Sequence changes in a 92-residue minibinder against a glyoxalase-like domain protein

The target is a glyoxalase-like domain protein from Bacteroidota.

Target sequence: MKHLISIVEIPVIDFERAVTFYSSVLGINIEKMDMDGTLMGIFLTEEESTNICLIKDENVQPSANGTMVYFNTETDLQPVLERIEPSGGKILLPKTEISPEMGYFALFLDTEGNKIGLHSEK

Starting binder sequence, the first template: SEEIKRIKKKLKRRIKDLEEVIEELEEEDDDDISEDAKEMIKESKEAIKIAKEIIKKGVKDEEILKDALKTVYENFQVLSLYLHRFRLRKAQ

Predicted starting complex, target first:
Amino acid sequence: MKHLISIVEIPVIDFERAVTFYSSVLGINIEKMDMDGTLMGIFLTEEESTNICLIKDENVQPSANGTMVYFNTETDLQPVLERIEPSGGKILLPKTEISPEMGYFALFLDTEGNKIGLHSEK
Amino acid sequence: SEEIKRIKKKLKRRIKDLEEVIEELEEEDDDDISEDAKEMIKESKEAIKIAKEIIKKGVKDEEILKDALKTVYENFQVLSLYLHRFRLRKAQ
């Protein structure tokens, strides 16, 4: 099994704000679906990657104190990081080299209060 | 080419996957499926029709094949995640 994580759901409170934030910051398309009051924002990604969606539902809440997800930017994470604050997020840790083998990391708070990471090899 | 052959094989598989998700959703009560999902099902059926015609005509243009694959896969992505959440809500 190459991908141990099948689905990541990111809780949001303001659905439209969150869709705008993530699409702007990551440069991706997000398909919106209303499922009888549950709002889903599906990240449209390449094949054979983890499925990711934004979820607005009364039973889920954003948090900065739980499980962390690190987005793989594939290229230098700095341009993504630079879009964070103009898009309404907050940088928590700037681009930081962890090791030559692990590459670079950064941390941010999204518009909803989730703590999220970025990872790149350079 | 081997790349065209590989893309066509993937496309055939994703068409089948998308058809299966549509079948599962259409087994549900029409009143339980949202209007957004119904619209995505219509879009998916059109994407399948186009993709099947591309395969039937023996198209060898890599860009056309990749575009068809992208569309079919994106529709599959959306509907499969919708079905997942739909079924989880019903199980609770």
């Amino acid at each position: 099994m190459k991908h141990l994580i099948s689905i990541v759901e990111i809780p949001v409170i303001d659905f439209e704000r969150a869709v705008t934030f993530y699409s702007s910051v990551l440069g991706i398309n997000i398909e919106k679906m209303d499922m009888d009051g549950t709002l889903m924002g599906i990240f449209l990604t390449e094949e054979e990657s983890t499925n990711i969606c934004l979820i607005k539902d009364e039973n889920v809440q954003p948090s900065a104190n739980g499980t962390m997800v690190y987005f793989n930017t594939e290229t230098d994470l700095q341009p993504v990081l630079e879009r964070i604050e103009p898009s309404g997020g907050k940088i928590l840790l700037p681009k930081t080299e962890i090791s030559p083998e692990m590459g670079y990391f950064a941390l941010f708070l999204d518009t909803e209060g989730n703590k999220i990471g970025l990872h790149s090899e350079k | 080419s081997e790349e065209i052959k590989r893309i066509k094989k993937k496309l055939k598989r994703r068409i089948k996957d998308l058809e299966e998700v549509i079948e599962e959703l259409e087994e549900e009560d029409d009143d339980d499926i949202s209007e957004d999902a119904k619209e995505m099902i219509k879009e998916s059926k059109e994407a399948i029709k186009i993709a099947k015609e591309i395969i039937k005509k023996g198209v060898k243009d890599e860009e056309i094949l990749k575009d068809a694959l992208k569309t079919v896969y994106e529709n599959f992505q959306v509907l499969s995640l919708y079905l997942h959440r739909f079924r989880l809500r019903k199980a609770q």

All structures and binding effects described here are computed predictions; none has been measured in a laboratory.

Step 1. The change is Arg14→His/Glu74→His/Gln77→Arg. In the template, Arg14 on helix 1 packs against target Glu47 and forms salt bridges with Glu47 and Glu48. On helix 3, Glu74 packs against Leu44, while Gln77 hydrogen-bonds to Thr45, Asn51 and the backbone of Phe43 and Thr45. On this prediction, the triple change would make binding weaker, so the template stays. His14 keeps only a hydrogen bond to Glu48, and His74 adds one to the backbone of Thr45. Arg77 reaches Thr45, Ser49 and Asn51 but loses the backbone of Phe43 and Thr45. That loss is a plausible reason, since the larger, charged Arg does not reproduce the amide's contacts.

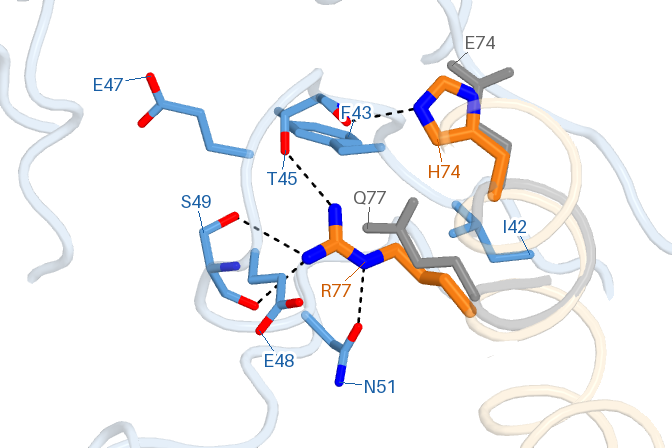
Close-up of Gln77→Arg and Glu74→His, with the old side chains in gray, the new ones in orange and target residues, including Phe43, Thr45, Glu48 and Asn51, in blue. Dashes in these pictures mark polar contacts in a single prediction; the discussion ignores those that don't recur across predictions.

Step 2. The change is Lys10→Leu/Leu81→Phe/Arg85→Met. Lys10 on helix 1 makes only slight contact with target Glu47. On helix 3, Leu81 packs against Ile7, Ile42 and Asn51, and Arg85 pairs with Glu9 while packing on Met35, Met40 and Ile55. What this change is predicted to do to binding is weaken it; the template stays. Leu10 has no steady contact. Phe81 keeps its predecessor's contacts and adds Ile52 and Cys53, so lost contact there is not the explanation. Met85 still packs on Glu9, Met35 and Met40, but being uncharged it cannot form the salt bridge, which probably contributes to the decline.

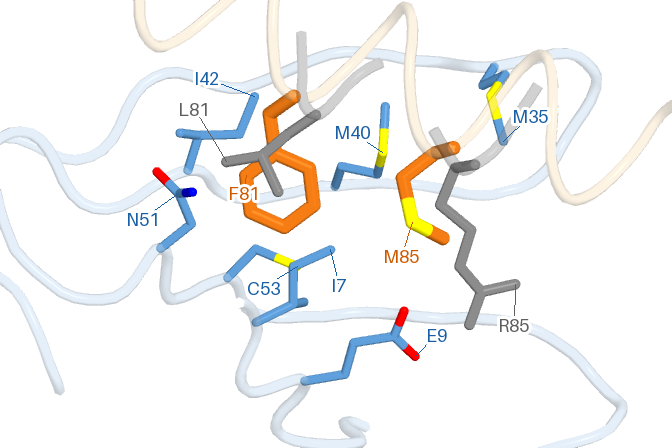
Close-up of Leu81→Phe and Arg85→Met, with target residues including Ile7, Glu9, Met35 and Asn51.

Step 3. The change is Gln77→Phe/Tyr82→Gln/Arg89→Trp, all on helix 3. Gln77 has the hydrogen bonds described in step 1, and Tyr82 packs on target Met33 and Met35. Arg89 packs on Met35, hydrogen-bonds to Thr38 and the backbone of Met35, and forms a salt bridge with Asp57. The triple change is predicted to weaken binding to the target greatly, and the template stays. The variant's placement on the target is too uncertain for its new contacts to be read. One inference is that Phe77 and Trp89 cannot replace the polar and charged interactions of Gln77 and Arg89.

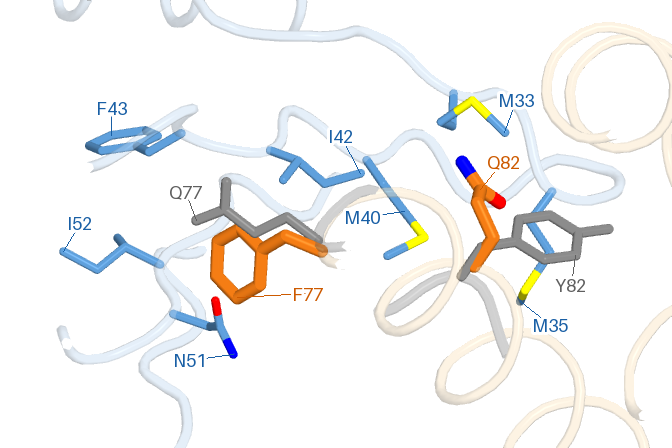
Close-up of Gln77→Phe and Tyr82→Gln, with the variant laid onto the earlier design's pose and target residues including Met33, Met35, Phe43 and Asn51.

Step 4. The change is Leu81→Lys/Arg85→Tyr. Leu81 packs on target Ile7, Ile42 and Asn51; Arg85 pairs with Glu9 and packs on Met35, Met40 and Ile55. Predicted affinity annotation (Leu81→Lys/Arg85→Tyr): large decline from the template, which stays. Lys81 still packs on Ile42 and Asn51 and gains a hydrogen bond to the backbone of Phe43, but it loses Ile7. Tyr85 packs widely and hydrogen-bonds to Asp57, yet has no charge to pair with Glu9. A likely reason is that both substitutions mismatch their surroundings, with a charge placed among hydrophobic residues and a charge removed opposite an acid.

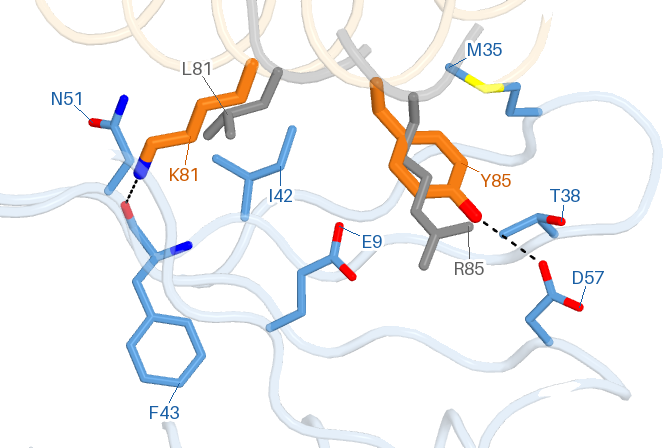
Close-up of Arg85→Tyr and Leu81→Lys, with target residues including Glu9, Ile42, Phe43 and Asp57.

Step 5. The change is Tyr73→Trp/Glu74→Gln, at neighboring positions on helix 3. Tyr73 packs on target Glu47, and Glu74 packs on Leu44. The predicted effect of this pair on binding is positive, and the variant becomes the template. Trp73 now packs on Glu47 and Glu48 and hydrogen-bonds to Thr45 and to the backbone of Thr45 and Glu47. Gln74 keeps Leu44 and adds a hydrogen bond to the backbone of Thr45. Nearby, the binder's Lys70 gains a salt bridge with Glu46. Removing a negative charge near the acidic stretch Glu46 to Glu48 probably helps, although the two changes are not separated.

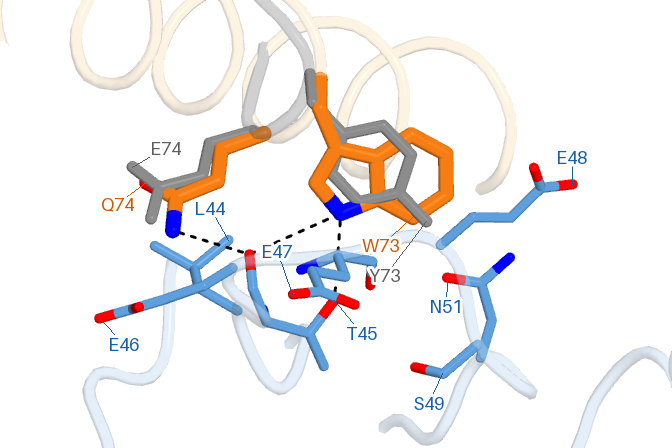
Close-up of Tyr73→Trp and Glu74→Gln, with target residues including Leu44, Thr45, Glu47 and Glu48.

Step 6. The change is Asp36→Glu/Val78→Leu/Tyr82→Phe. The binder's Asp36, on helix 2, packs on target Met33 and hydrogen-bonds to the backbone of Asp34. On helix 3, Val78 packs on Glu31, Met33 and Ile42, and Tyr82 on Met33 and Met35. On this prediction, the triple change would make binding weaker, and the template stays. Glu36 keeps its hydrogen bond but no longer packs on Met33; Leu78 also leaves Met33, and gains Leu44. Phe82 keeps both methionines. Reduced hydrophobic contact with Met33 is a possible reason.

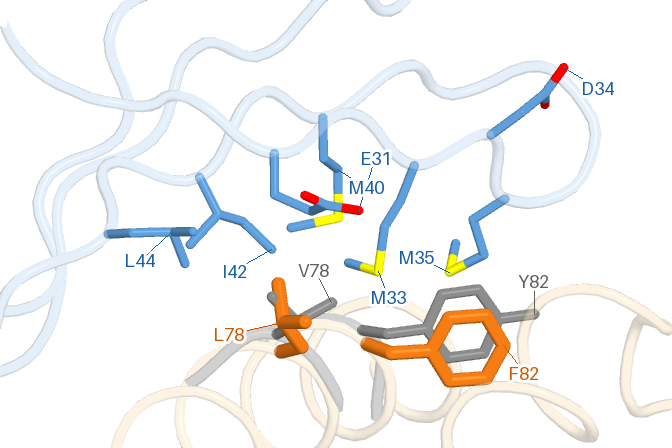
Close-up of Val78→Leu and Tyr82→Phe, with target residues including Glu31, Met33, Met35 and Leu44.

Step 7. The change is Ser34→Asn/Asp36→Phe/Val78→Met. Ser34, in the loop before helix 2, hydrogen-bonds to the backbone of target Asp34, as does the binder's Asp36, which also packs on Met33. Val78 packs on Glu31, Met33 and Ile42. What this change is predicted to do to binding is weaken it, so the template stays. Asn34 keeps the backbone bond and packs on target Asp36. Phe36 retains only Met33, and Met78 matches Val78's contacts. Elsewhere, the binder's Met40 leaves Glu31 and Arg89 loses a salt bridge with target Asp36. These shifts do not single out a cause.

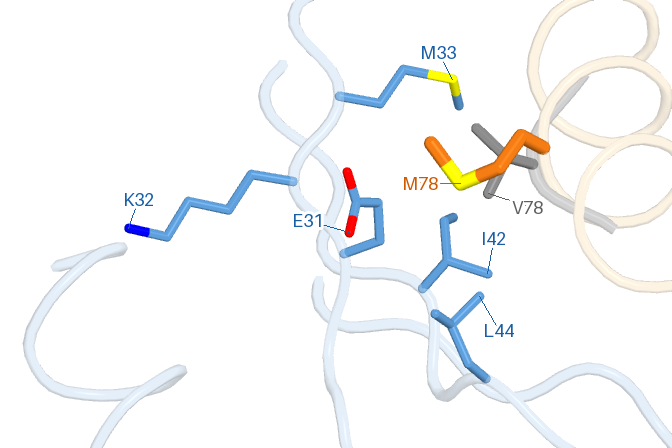
Close-up of Val78→Met, with target residues including Glu31, Met33 and Ile42.

Step 8. The change is Lys60→Glu/Phe76→Leu. Lys60 lies in a loop and Phe76 on helix 3; neither has steady contact with the target. The pair is predicted to leave binding to the target unchanged, and the template stays. Glu60 and Leu76 are equally remote, and the only new contact is Arg14 packing on target Glu48. Distance from the interface is the likely reason that even a reversal of charge matters little here.

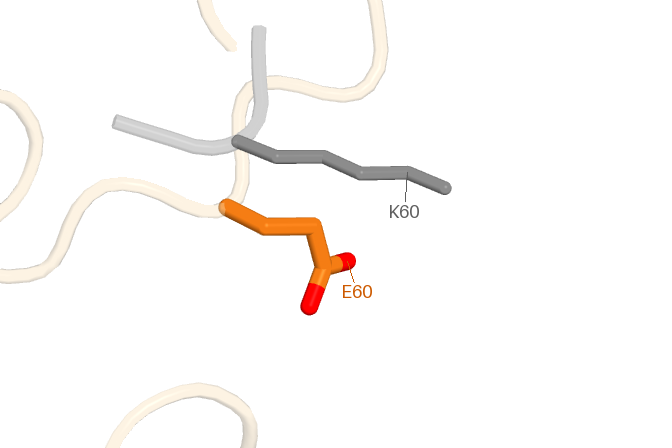
Close-up of Lys60→Glu, with no target residue close enough to be drawn.

Step 9. The change is Leu81→Ile/Phe86→Leu/Arg87→Ala, all on helix 3. Leu81 packs on target Ile7, Ile42 and Asn51, Phe86 only grazes Met35, and Arg87 has no steady contact. Predicted affinity annotation (Leu81→Ile/Phe86→Leu/Arg87→Ala): improvement over the template, which this variant replaces. Ile81 keeps the earlier contacts and adds Cys53, while Leu86 now packs on Met35. Ala87 remains clear of the target. Gln77 also gains packing and a hydrogen bond from its own backbone to Asn51. Better hydrophobic contact at positions 81 and 86 is a reasonable inference, with the shares of each unresolved.

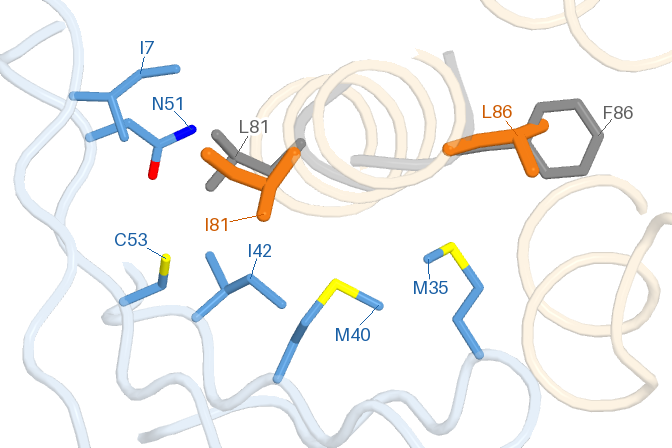
Close-up of Leu81→Ile and Phe86→Leu, with target residues including Ile7, Met35, Ile42 and Cys53.

Step 10. The change is Arg14→Pro/Ser80→Ala. Arg14 on helix 1 packs on target Glu48 and forms a salt bridge with it; Ser80 on helix 3 just brushes Asn51. The predicted effect of this pair on binding is neutral, and the template stays. Pro14 has no steady contact, and Ala80 brushes Asn51 as before. Trp73 gains packing on Ser49, and Ile81 on Met40. The charge pair at position 14 may therefore contribute little overall, unless these small gains offset its loss.

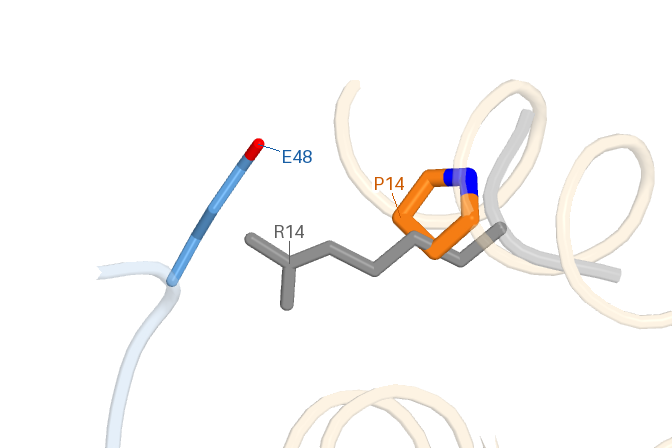
Close-up of Arg14→Pro, with target residue Glu48.

Step 11. The change is Ala37→Tyr/Ile81→Asn. Ala37 on helix 2 touches target Met33 lightly, and Ile81 packs on Ile7, Ile42, Asn51 and Cys53. On this prediction, the double change would make binding weaker, and the template stays. Tyr37 packs on Met33 and Met35, but Tyr82 gives up Met33 and Met40. Asn81 keeps only Ile42. A polar amide is a poor match for this largely hydrophobic patch, which probably accounts for part of the decline.

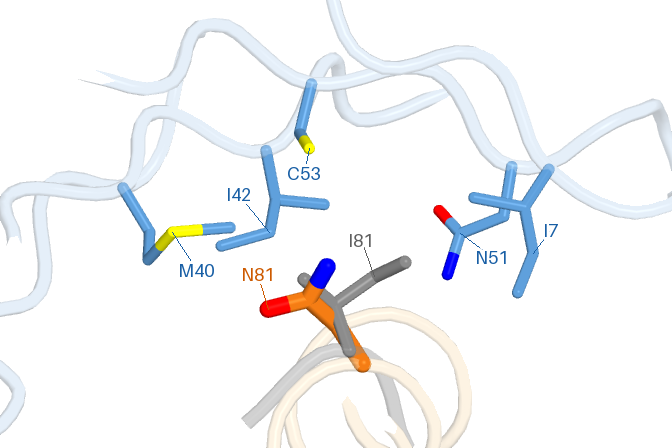
Close-up of Ile81→Asn, with target residues including Ile7, Ile42, Asn51 and Cys53.

Step 12. The change is Val78→Arg/Arg85→Lys/Arg89→Phe. Val78 packs on target Glu31, Met33 and Ile42. Arg85 pairs with Glu9 and packs on Met35, Met40 and Ile55. Arg89 pairs with Asp36, packs on Met35, and hydrogen-bonds to Thr38 and the backbone of Met35 and Asp36. What this change is predicted to do to binding is weaken it severely; the template stays. Arg78 gains a salt bridge with Glu31 but loses Met33 and Ile42. Lys85 keeps Glu9 but loses Ile55, and Phe89 merely grazes Asp36. Phe89 has neither charge nor hydrogen-bonding groups in its side chain, a likely contributor.

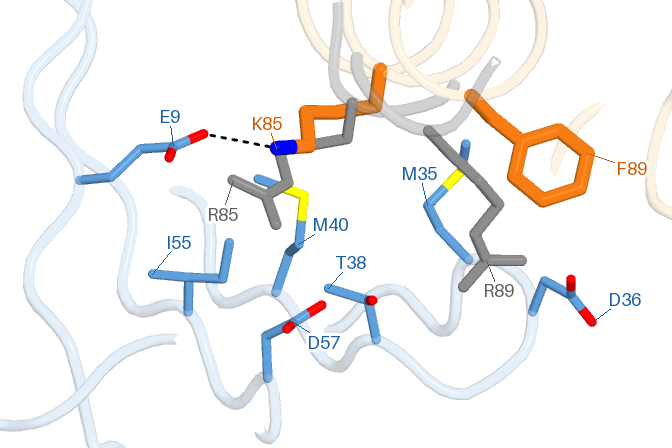
Close-up of Arg85→Lys and Arg89→Phe, with target residues including Glu9, Met35, Asp36 and Thr38.

Step 13. The change is Gln74→Ile/Gln77→Asn/Ile81→Met. Gln74 packs on target Leu44 and hydrogen-bonds to the backbone of Thr45. Gln77 bonds to Asn51 and to the backbone of Phe43 and Thr45, and Ile81 packs on Ile7, Ile42, Asn51 and Cys53. The triple change is predicted to weaken binding to the target greatly, and the template stays. Ile74 retains Leu44 alone, and Asn77 only a hydrogen bond to Asn51. Met81 keeps Ile81's contacts and adds Glu9. The likeliest reason is lost hydrogen bonding: Ile74 has no polar group, and Asn77 is shorter than Gln.

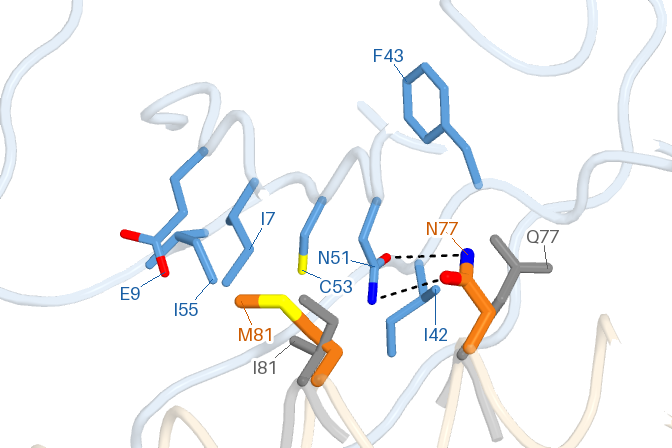
Close-up of Ile81→Met and Gln77→Asn, with target residues including Ile7, Phe43, Asn51 and Cys53.

Step 14. The change is Arg13→Asn/Val78→Thr. Arg13 on helix 1 makes slight contact with target Glu48, while Val78 packs on Glu31, Met33 and Ile42. Predicted affinity annotation (Arg13→Asn/Val78→Thr): no departure from the template, which stays. Asn13 has no steady contact, and Thr78 keeps Glu31 and Met33 but not Ile42. Thr is close to Val in size, which may be why the swap is tolerated.

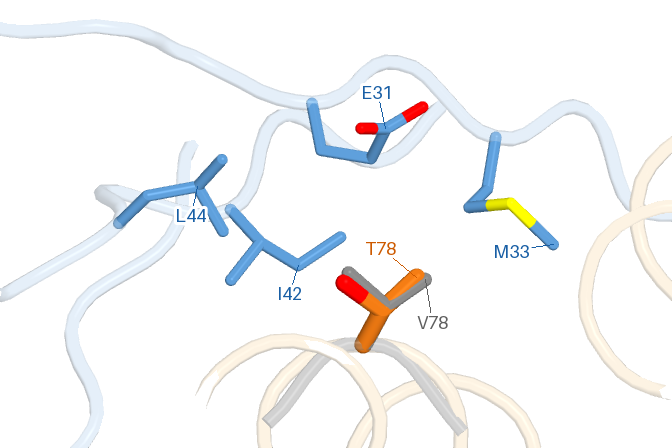
Close-up of Val78→Thr, with target residues including Glu31, Met33 and Ile42.

Step 15. The change is Ser34→Pro/Ile81→Leu/Arg89→Leu. Ser34 hydrogen-bonds to the backbone of target Asp34, Ile81 packs on Ile7, Ile42, Asn51 and Cys53, and Arg89 has the contacts given in step 12. The predicted effect of this change on binding is negative, and the template stays. Pro34 only brushes Asp34, Leu81 matches Ile81's contacts, and Leu89 keeps just Met35. The loss of Arg89's charge and hydrogen bonds is a probable reason.

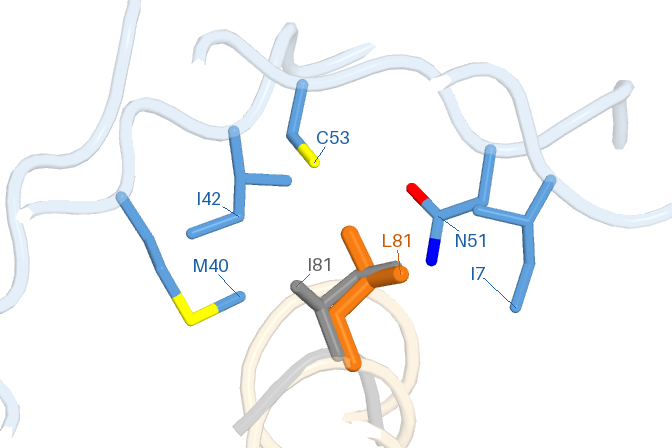
Close-up of Ile81→Leu, with target residues including Ile7, Ile42, Asn51 and Cys53.

Step 16. The change is Asp36→Ile/Met40→Lys, both on helix 2. The binder's Asp36 packs on target Met33 and hydrogen-bonds to the backbone of Asp34; Met40 packs on Glu31. On this prediction, the double change would make binding stronger, and the variant becomes the template. Ile36 keeps Met33 without the hydrogen bond. Lys40 keeps its packing on Glu31 and adds a salt bridge, although the binder's own Glu43 now sits close to the same acid. Ser34 also gains contact with Asp34. Opposite charges at Lys40 and Glu31 offer a likely reason, but Ile36 may contribute too.

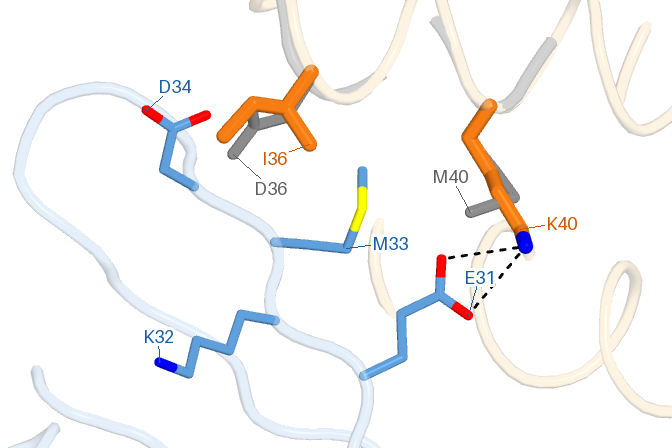
Close-up of Asp36→Ile and Met40→Lys, with target residues including Glu31, Met33 and Asp34.

Step 17. The change is Ala37→Asp/Trp73→Met/Tyr82→Arg. Ala37 lightly touches target Met33. Trp73 packs on Glu47, Glu48 and Ser49 and hydrogen-bonds to Thr45 and the backbone of Glu47, and Tyr82 packs on Met33, Met35 and Met40. What this change is predicted to do to binding is weaken it severely; the template stays. Asp37 still only touches Met33, Met73 packs on Glu47 and Glu48 alone, and Arg82 loses Met40. Ser34 loses its contacts with Asp34. Met73 cannot supply Trp73's hydrogen bonds, which probably matters, though the three changes are not separated.

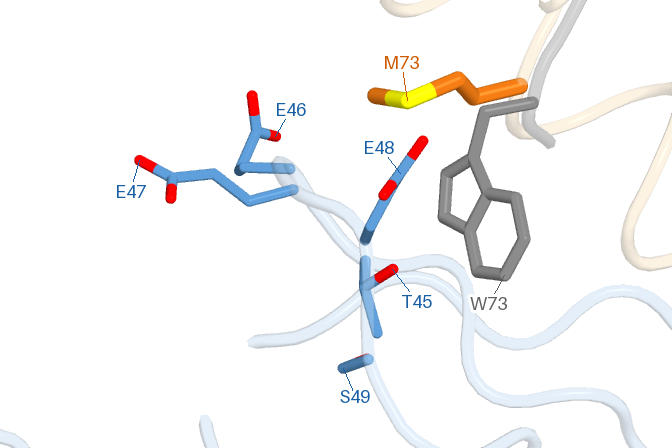
Close-up of Trp73→Met, with target residues including Thr45, Glu47, Glu48 and Ser49.

The best design overall is the variant from step 16, predicted to bind far more strongly than the starting binder.

Final binder sequence: SEEIKRIKKKLKRRIKDLEEVIEELEEEDDDDISEIAKEKIKESKEAIKIAKEIIKKGVKDEEILKDALKTVWQNFQVLSIYLHRLALRKAQ

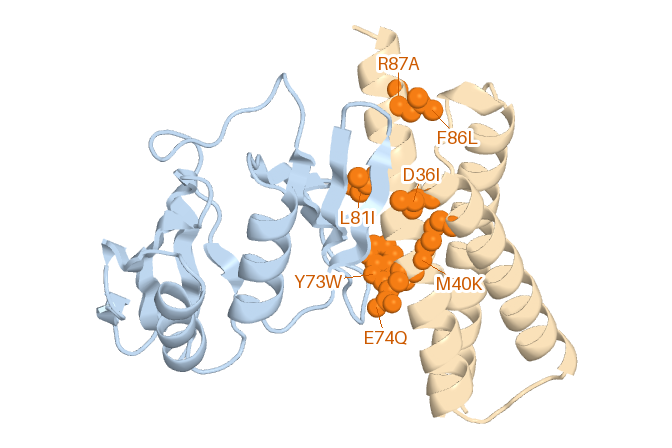
The whole final complex, with the target in pale blue, the binder in pale orange and the side chains that differ from the start shown as orange spheres.

What this target wants from a binder

The predictions favor a helix 3 that combines a hydrophobic center with specific polar contacts. Position 81 wants a compact hydrophobic side chain, with Ile the best found, against Ile7, Ile42 and Cys53; Lys and Asn there both appear in weaker variants. Position 78 accepts Val or Thr, while position 82 is best left as Tyr, over the target's methionines.

Gln77 is worth keeping for its bonds to the Phe43 and Thr45 backbone: Arg, Phe and Asn all appear in weaker variants. Arg85, facing Glu9, and Arg89, near Met35 and Thr38, likewise have no successful replacement, even when Lys85 preserves the charge. Trp73 and Gln74 suit the Thr45 to Glu48 stretch.

On helix 2, Ile36 against Met33 and Lys40 against Glu31 are favored as a pair. Positions 13, 14, 60, 76 and 80 appear tolerant in the combinations tried.

The main things to avoid are charged or polar side chains in the hydrophobic center, and hydrophobic replacements for Gln77, Arg85 or Arg89. Most changes were tested together, so these lessons describe favored patterns rather than the proven contribution of any single residue.